The target was a nuclease.

Target sequence: MYEYQARLMNVVDGDTFDVTVDLGFRIHREIRLRLGGIDTHETHGVPKDSEEYQKGMEEKQFVETWFENVGPDEQEWPFVIRTEKTGKFGRYIAEVERKADGGILNDDLVTEFGDEIRYPE

Starting nanobody, numbered sequentially along the chain: QVQLQESGGGLVQPGGSLRLSCAASGSISSKNRMGWYRQTPGNQRELVATIFTSGIAIYADSLKGRFTISRENAENTVYLQMNSLKPEDTAIYYCKYAYVTSSGSLEEYWGQGTQVTVSS

Predicted starting complex, target first:
Amino acid sequence: MYEYQARLMNVVDGDTFDVTVDLGFRIHREIRLRLGGIDTHETHGVPKDSEEYQKGMEEKQFVETWFENVGPDEQEWPFVIRTEKTGKFGRYIAEVERKADGGILNDDLVTEFGDEIRYPE
Amino acid sequence: QVQLQESGGGLVQPGGSLRLSCAASGSISSKNRMGWYRQTPGNQRELVATIFTSGIAIYADSLKGRFTISRENAENTVYLQMNSLKPEDTAIYYCKYAYVTSSGSLEEYWGQGTQVTVSS
Repeated sequence: MYEYQARLMNVVDGDTFDVTVDLGFRIHREIRLRLGGIDTHETHGVPKDSEEYQKGMEEKQFVETWFENVGPDEQEWPFVIRTEKTGKFGRYIAEVERKADGGILNDDLVTEFGDEIRYPE
Repeated sequence: QVQLQESGGGLVQPGGSLRLSCAASGSISSKNRMGWYRQTPGNQRELVATIFTSGIAIYADSLKGRFTISRENAENTVYLQMNSLKPEDTAIYYCKYAYVTSSGSLEEYWGQGTQVTVSS
């Protein structure tokens, strides 16, 4: 288990994000993360009037808003990411915590959207 | 069981405003989401706005800035403030209540719909 402070660069979709991580010693790295245990609906390669797209966009906007809810204090590093290993596809698999309230994005997504977005590990 | 009571629809001139409300009663989950969808004849229901008990609000892209969703958690009531209304906003507006059960299933409840008509 590795733990790093982070800030958001970009939300790719509901379970995939680009973040800047603080590695200490004034060293920062930009990485792409995948949420562990989560598989949101697709927003790419599906018709925009489809149920899949509409659900995917709802999930993505929820996540965008979730990342914006960083509290009243200015935090250089509003998030903590926890990773154990890269996944079988070479991406970093992570749990994402928001410092302001201790919220865990992986859990908050399941709480709000249910088991259909859960990915068995 | 959840019952939804919608109000606030009607006829309004272009450029006008309306405020819709929807109150949920019955077995209300402490974590839920409520929102508004709209439908024109021959089309699917489309998202207008959703708000979670946390206060997170989600809007259809085309409506952002003109419509504002808010909620009163103590009353399980959601409001949609619709400003700068256009004829293309004419539709039946449906309240939706949804929550995740203890078994992980998403349960959804729909209101009866309220007509909004934007015409001179």

All structures and changes in binding below came from computational prediction, and none was measured.

The first candidate made T53->A + S54->I + S105->R in the starting nanobody. None of the old residues, two in CDR2 and one in CDR3, had a steady contact with the target. Relative to the start, predicted binding improved, and the candidate became the current lead. A53 and I54 now grazed target E112, R105 found no lasting partner, and binder R33 lost its hydrogen bond to the backbone of target E112. A less polar CDR2 may have settled more easily against the target, but no single edit could be credited.

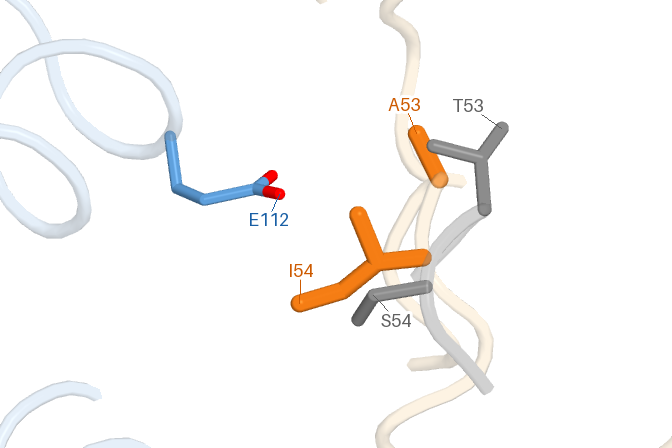
S54->I and T53->A beside target E112, with old side chains in gray, new ones in orange and target residues in blue. Here and below, any dashes link polar atoms that lie close in one sampled model; the description keeps to bonds found in a majority of the models.

Next came F52->V + I58->V + G104->N. Binder F52 had packed against target F62, E112 and F113, and binder I58 against target E58 and Q61, while G104 shared a backbone-to-backbone hydrogen bond with target D115. Predicted affinity following these edits turned out far lower, and the current lead stayed. The variant could not be placed reliably on the target. The smaller valines may have left gaps, and asparagine may have resisted a loop shape open to glycine.

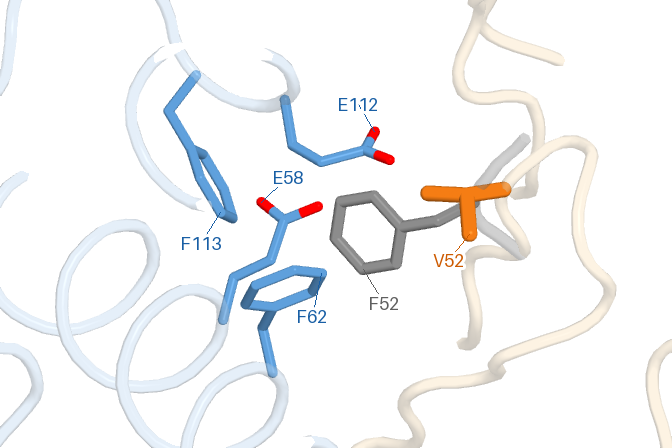
F52->V laid onto the earlier design's pose, with target E58, F62, E112 and F113.

L106->Y changed a CDR3 leucine that only brushed target E112 and F113. Modelled engagement of the target waned sharply, and the edit was set aside. No dependable complex emerged to explain why. The larger, stiffer ring perhaps did not fit with the loops as they stood in this design.

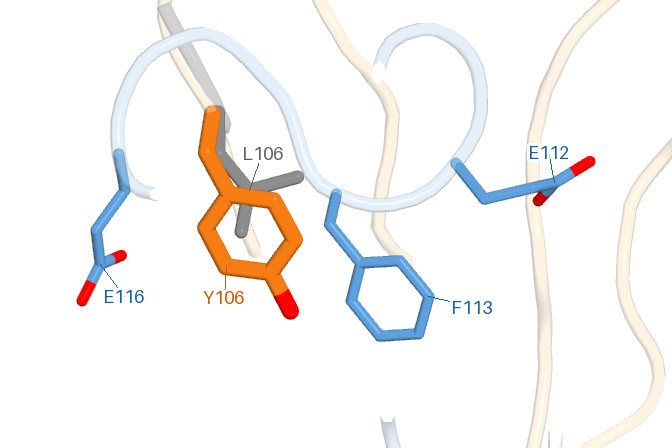
L106->Y near target E112, F113 and E116.

The following candidate carried R33->W + I58->K + L106->E. In CDR1, R33 had formed a salt bridge with target E58 and leaned on target F113. Binder I58 lay against target E58 and Q61, and L106 skimmed target E112 and F113. Against the current lead, predicted binding deteriorated greatly, and nothing was kept. The binding geometry was uncertain. Tryptophan may have crowded the site, lysine put charge at a packing position, and glutamate could have been repelled by target E112.

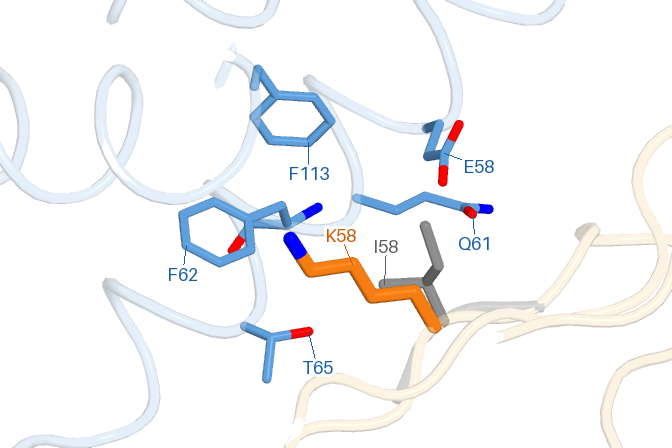
I58->K laid onto the earlier design's pose, with target E58, Q61, F62, T65 and F113.

I54->V + Y59->D + V100->T altered CDR2 and CDR3. Binder I54 and Y59 had made glancing contact with target E112 and Q61, respectively, and V100 had rested on target G114. Computed affinity came out much lower, leaving the current lead in place. New contacts could not be assigned. Aspartate added negative charge near an acidic surface, and threonine put a hydroxyl into a nonpolar contact, so either might have contributed.

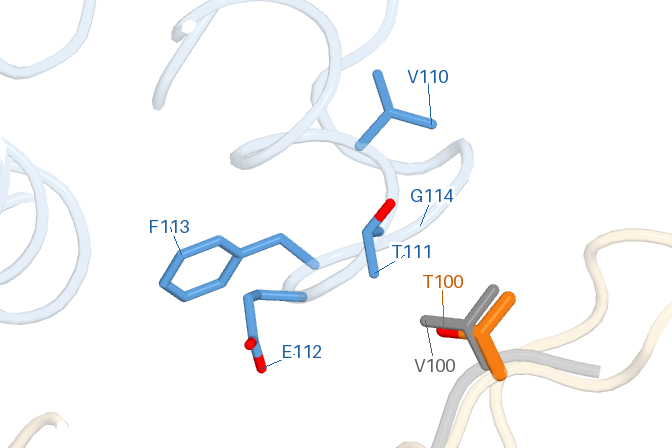
V100->T laid onto the earlier design's pose, with target V110 through G114.

R33->M + F52->Y + S103->F involved all three loops. R33 had paired with target E58 and touched target F113, F52 had sat among target F62, E112 and F113, and S103 had just reached target D115. Predicted engagement fell steeply, and the candidate was dropped. It had no trustworthy placement. Tyrosine's hydroxyl may have been hard to bury beside the target's rings, although the other edits could equally have been responsible.

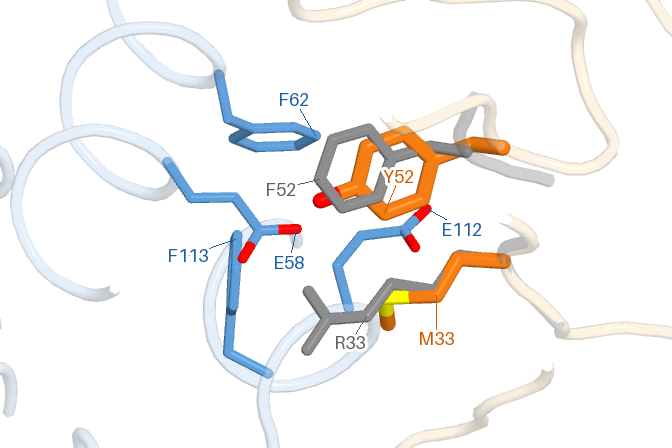
F52->Y and R33->M laid onto the earlier design's pose, with target E58, F62, E112 and F113.

T50->D + V100->I replaced a CDR2 threonine lightly touching target E58 and the valine packed on target G114. Relative to the current lead, modelled binding deteriorated severely, so neither edit was retained. The complex was too uncertain to read. Repulsion between binder D50 and target E58 was plausible, as was a lack of room for isoleucine against the target backbone.

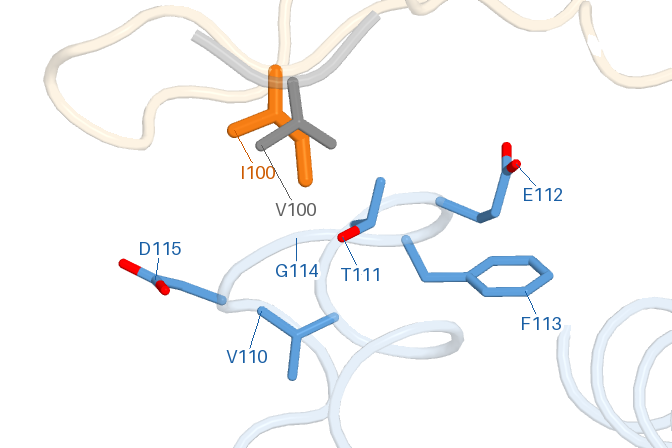
V100->I laid onto the earlier design's pose, with target V110 through D115.

I28->V shortened a CDR1 side chain that had no consistent contact with the target. Predicted affinity following the edit turned out higher, and this became the current lead. V28 made no steady contact either, and the salt bridge between binder R33 and target E58 disappeared. The contacts did not explain the gain, though a shift in loop packing was possible. The salt bridge appeared to be dispensable.

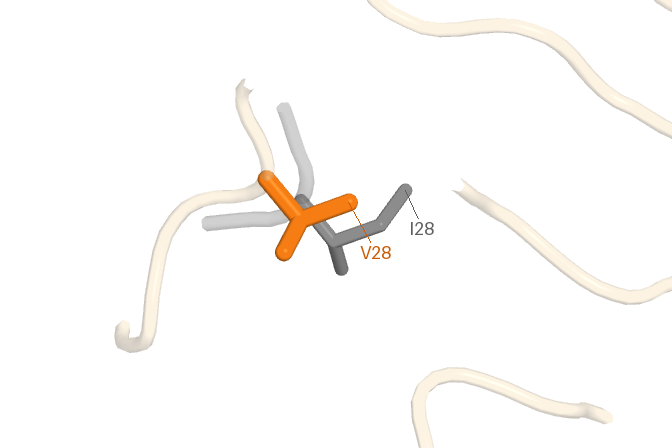
I28->V, with no target residue near enough to be drawn.

R33->H + Y99->Q followed. By now R33 only packed against target F113, and Y99 in CDR3 had no regular target partner. Modelled engagement intensified, and both edits entered the current lead. H33 hydrogen-bonded to the backbone of target E112, and binder framework residue Q44 gained packing against target D49. The compact histidine may have suited a short polar contact better than arginine did, but its effect was not separated from that of Q99.

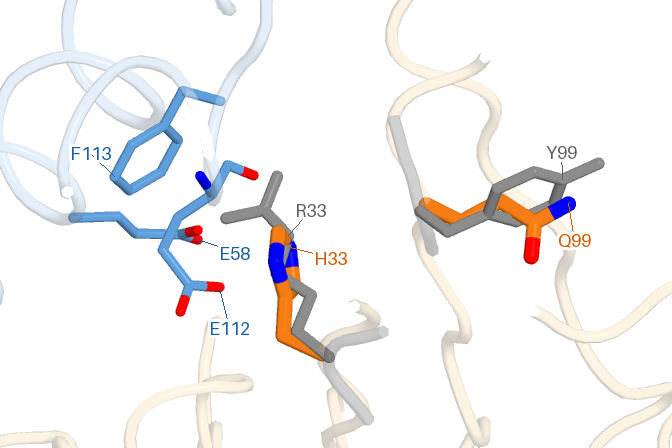
R33->H and Y99->Q with target E58, E112 and F113.

The next candidate combined H33->G + F52->H + A53->S. H33 had bonded to the backbone of target E112, and A53 had bonded to that residue through its own backbone. F52 still lay among target F62, E112 and F113. Predicted binding deteriorated markedly from the current lead, which was retained. No reliable arrangement was found. Glycine removed a hydrogen-bonding side chain, and the more polar histidine was probably a poor substitute beside two phenylalanines.

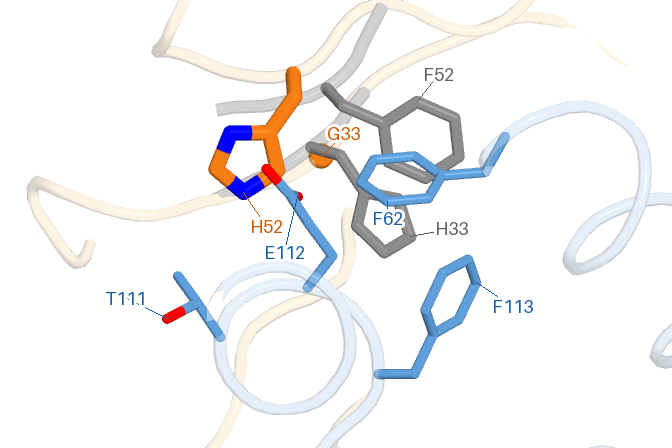
F52->H and H33->G laid onto the earlier design's pose, with target F62, T111, E112 and F113.

S30->R + A57->I + L106->Y changed one residue in each loop. S30 had lacked a stable contact, A57 had grazed target T65, and L106 had brushed target E112 and F113. Computed affinity turned out higher, making this the current lead. Y106 packed against target F113 and E116, and its backbone hydrogen-bonded to target D115. Binder H33 gained packing on target E112, as did V100 on target F113. R30 had no steady partner, and I57 still only grazed target T65.

The contacts pointed toward the tyrosine, yet the same edit alone had sharply lowered predicted binding earlier. Its value apparently depended on context, either the accompanying edits or those adopted in between at binder positions 28, 33 and 99.

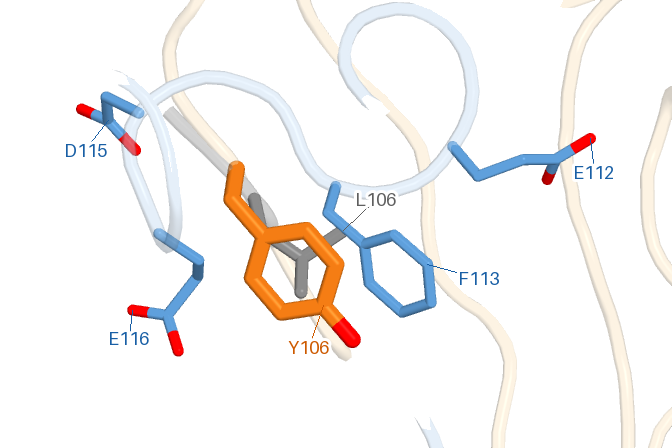
L106->Y with target E112, F113, D115 and E116.

H33->K replaced a histidine that packed against target E112 and hydrogen-bonded to both its backbone and side chain. Predicted engagement waned greatly, and histidine stayed. K33 formed a salt bridge with target E58 instead. Hydrogen bonds were lost from binder Y37 to target E58, from the binder R45 backbone to target Q54, and from the binder Y59 backbone to target Q61. Lysine may have competed with Y37 and shifted the nanobody, at a cost the new charge pair did not repay.

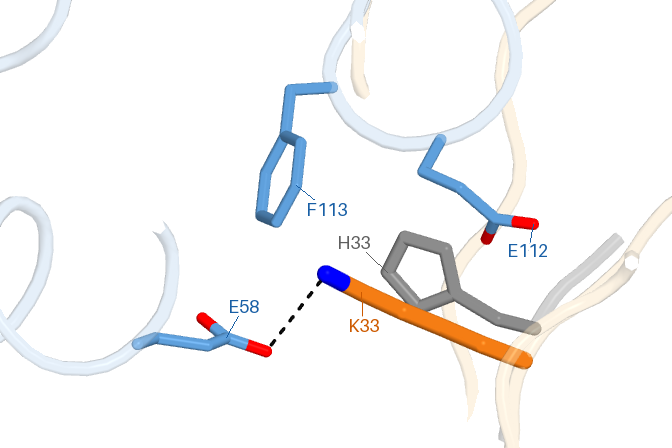
H33->K with target E58, E112 and F113.

F52->I changed only the ring lodged against target F62, E112 and F113. Relative to the current lead, computed binding deteriorated heavily, and the edit was discarded. The variant could not be positioned with confidence. Because isoleucine is also nonpolar, this isolated edit suggested that the site needed the size or flat aromatic face of phenylalanine as well.

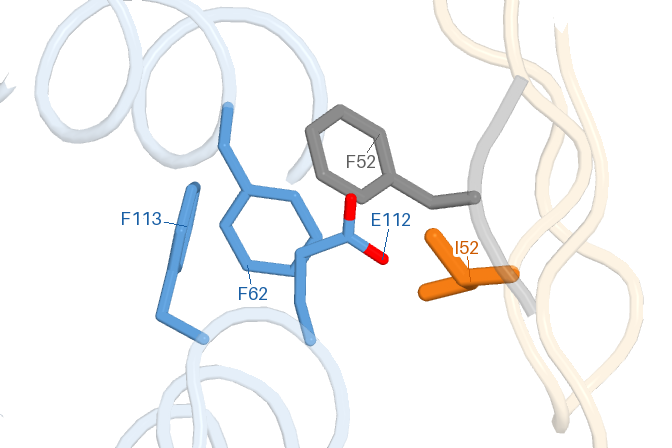
F52->I with target F62, E112 and F113.

F52->S + I56->N + I58->S made three CDR2 positions polar. F52 had contacted target F62, E112 and F113, I56 had covered target F62, T65 and W66, and I58 had lain on target E58 and Q61. Predicted affinity turned out far lower, and the current lead stood. No credible complex remained to inspect. Small polar side chains probably could not cover the target's aromatic patch.

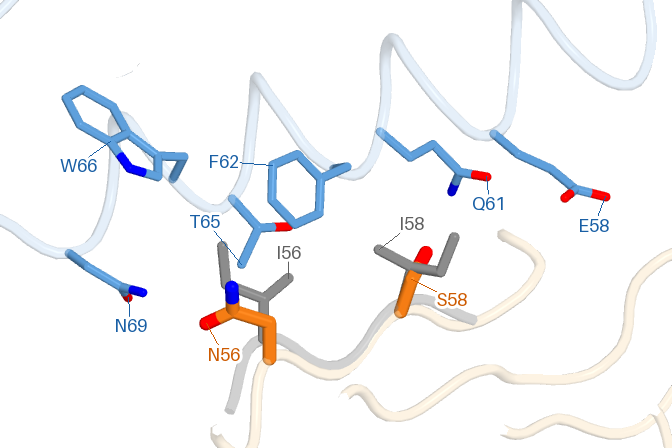
I58->S and I56->N laid onto the earlier design's pose, with target E58, Q61, F62, T65, W66 and N69.

V100->Y enlarged the CDR3 residue resting against target F113 and G114. Modelled engagement dropped sharply, and valine was kept. The new contacts were unresolved. Target glycine lets a neighbor approach the backbone closely, so a space that suited valine may have been too shallow for tyrosine.

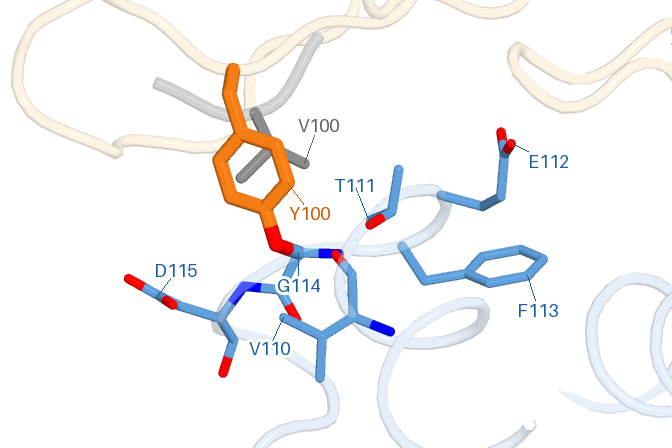
V100->Y with target V110 through D115.

The best design overall was the candidate that added S30->R + A57->I + L106->Y to the previously retained T53->A + S54->I + S105->R, I28->V and R33->H + Y99->Q. Its predicted binding was far better than that of the start, and its interface was modelled with confidence.

Final sequence: QVQLQESGGGLVQPGGSLRLSCAASGSVSRKNHMGWYRQTPGNQRELVATIFAIGIIIYADSLKGRFTISRENAENTVYLQMNSLKPEDTAIYYCKYAQVTSSGRYEEYWGQGTQVTVSS

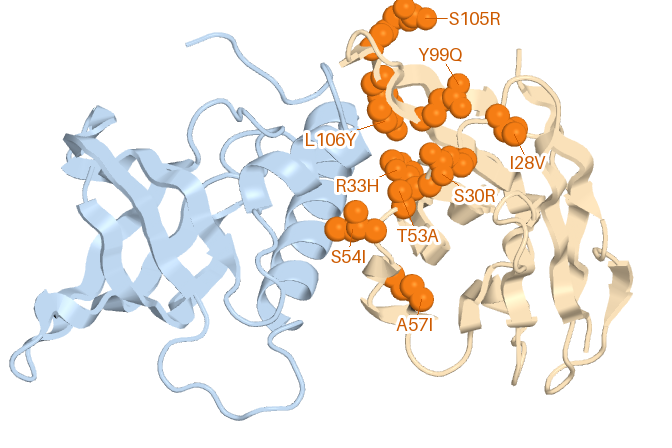
The whole final complex, with the target in pale blue, the binder in pale orange and side chains that differ from the start as orange spheres.

The predictions favored a nonpolar CDR2 spread over the target's helices. At its center, binder F52 met target F62, E112 and F113, and every candidate that replaced it fared far worse. Isoleucines surrounded it, with binder I54 on target F62 and D108, I56 on target F62, T65 and W66, and I58 on target E58 and Q61.

In CDR3, they favored a compact V100 against target F113 and G114, and G104 bonded through its backbone to target D115. Y106 suited target F113 and E116, but only in the later sequence context. Polar contacts completed the interface: binder H33 and the A53 backbone held target E112, the Y59 backbone held target Q61, and framework Y37, Q44 and R45 reached target E58, D49 and Q54, respectively.

The predictions argued against losing the ring at binder position 52, placing a bulky residue at 100, or trading histidine at 33 for lysine, even though that offered a salt bridge to this acidic target. Polar replacements at binder positions 56 and 58 and acidic ones at 50, 59 and 106 also looked unfavorable, though these were only tried alongside other edits.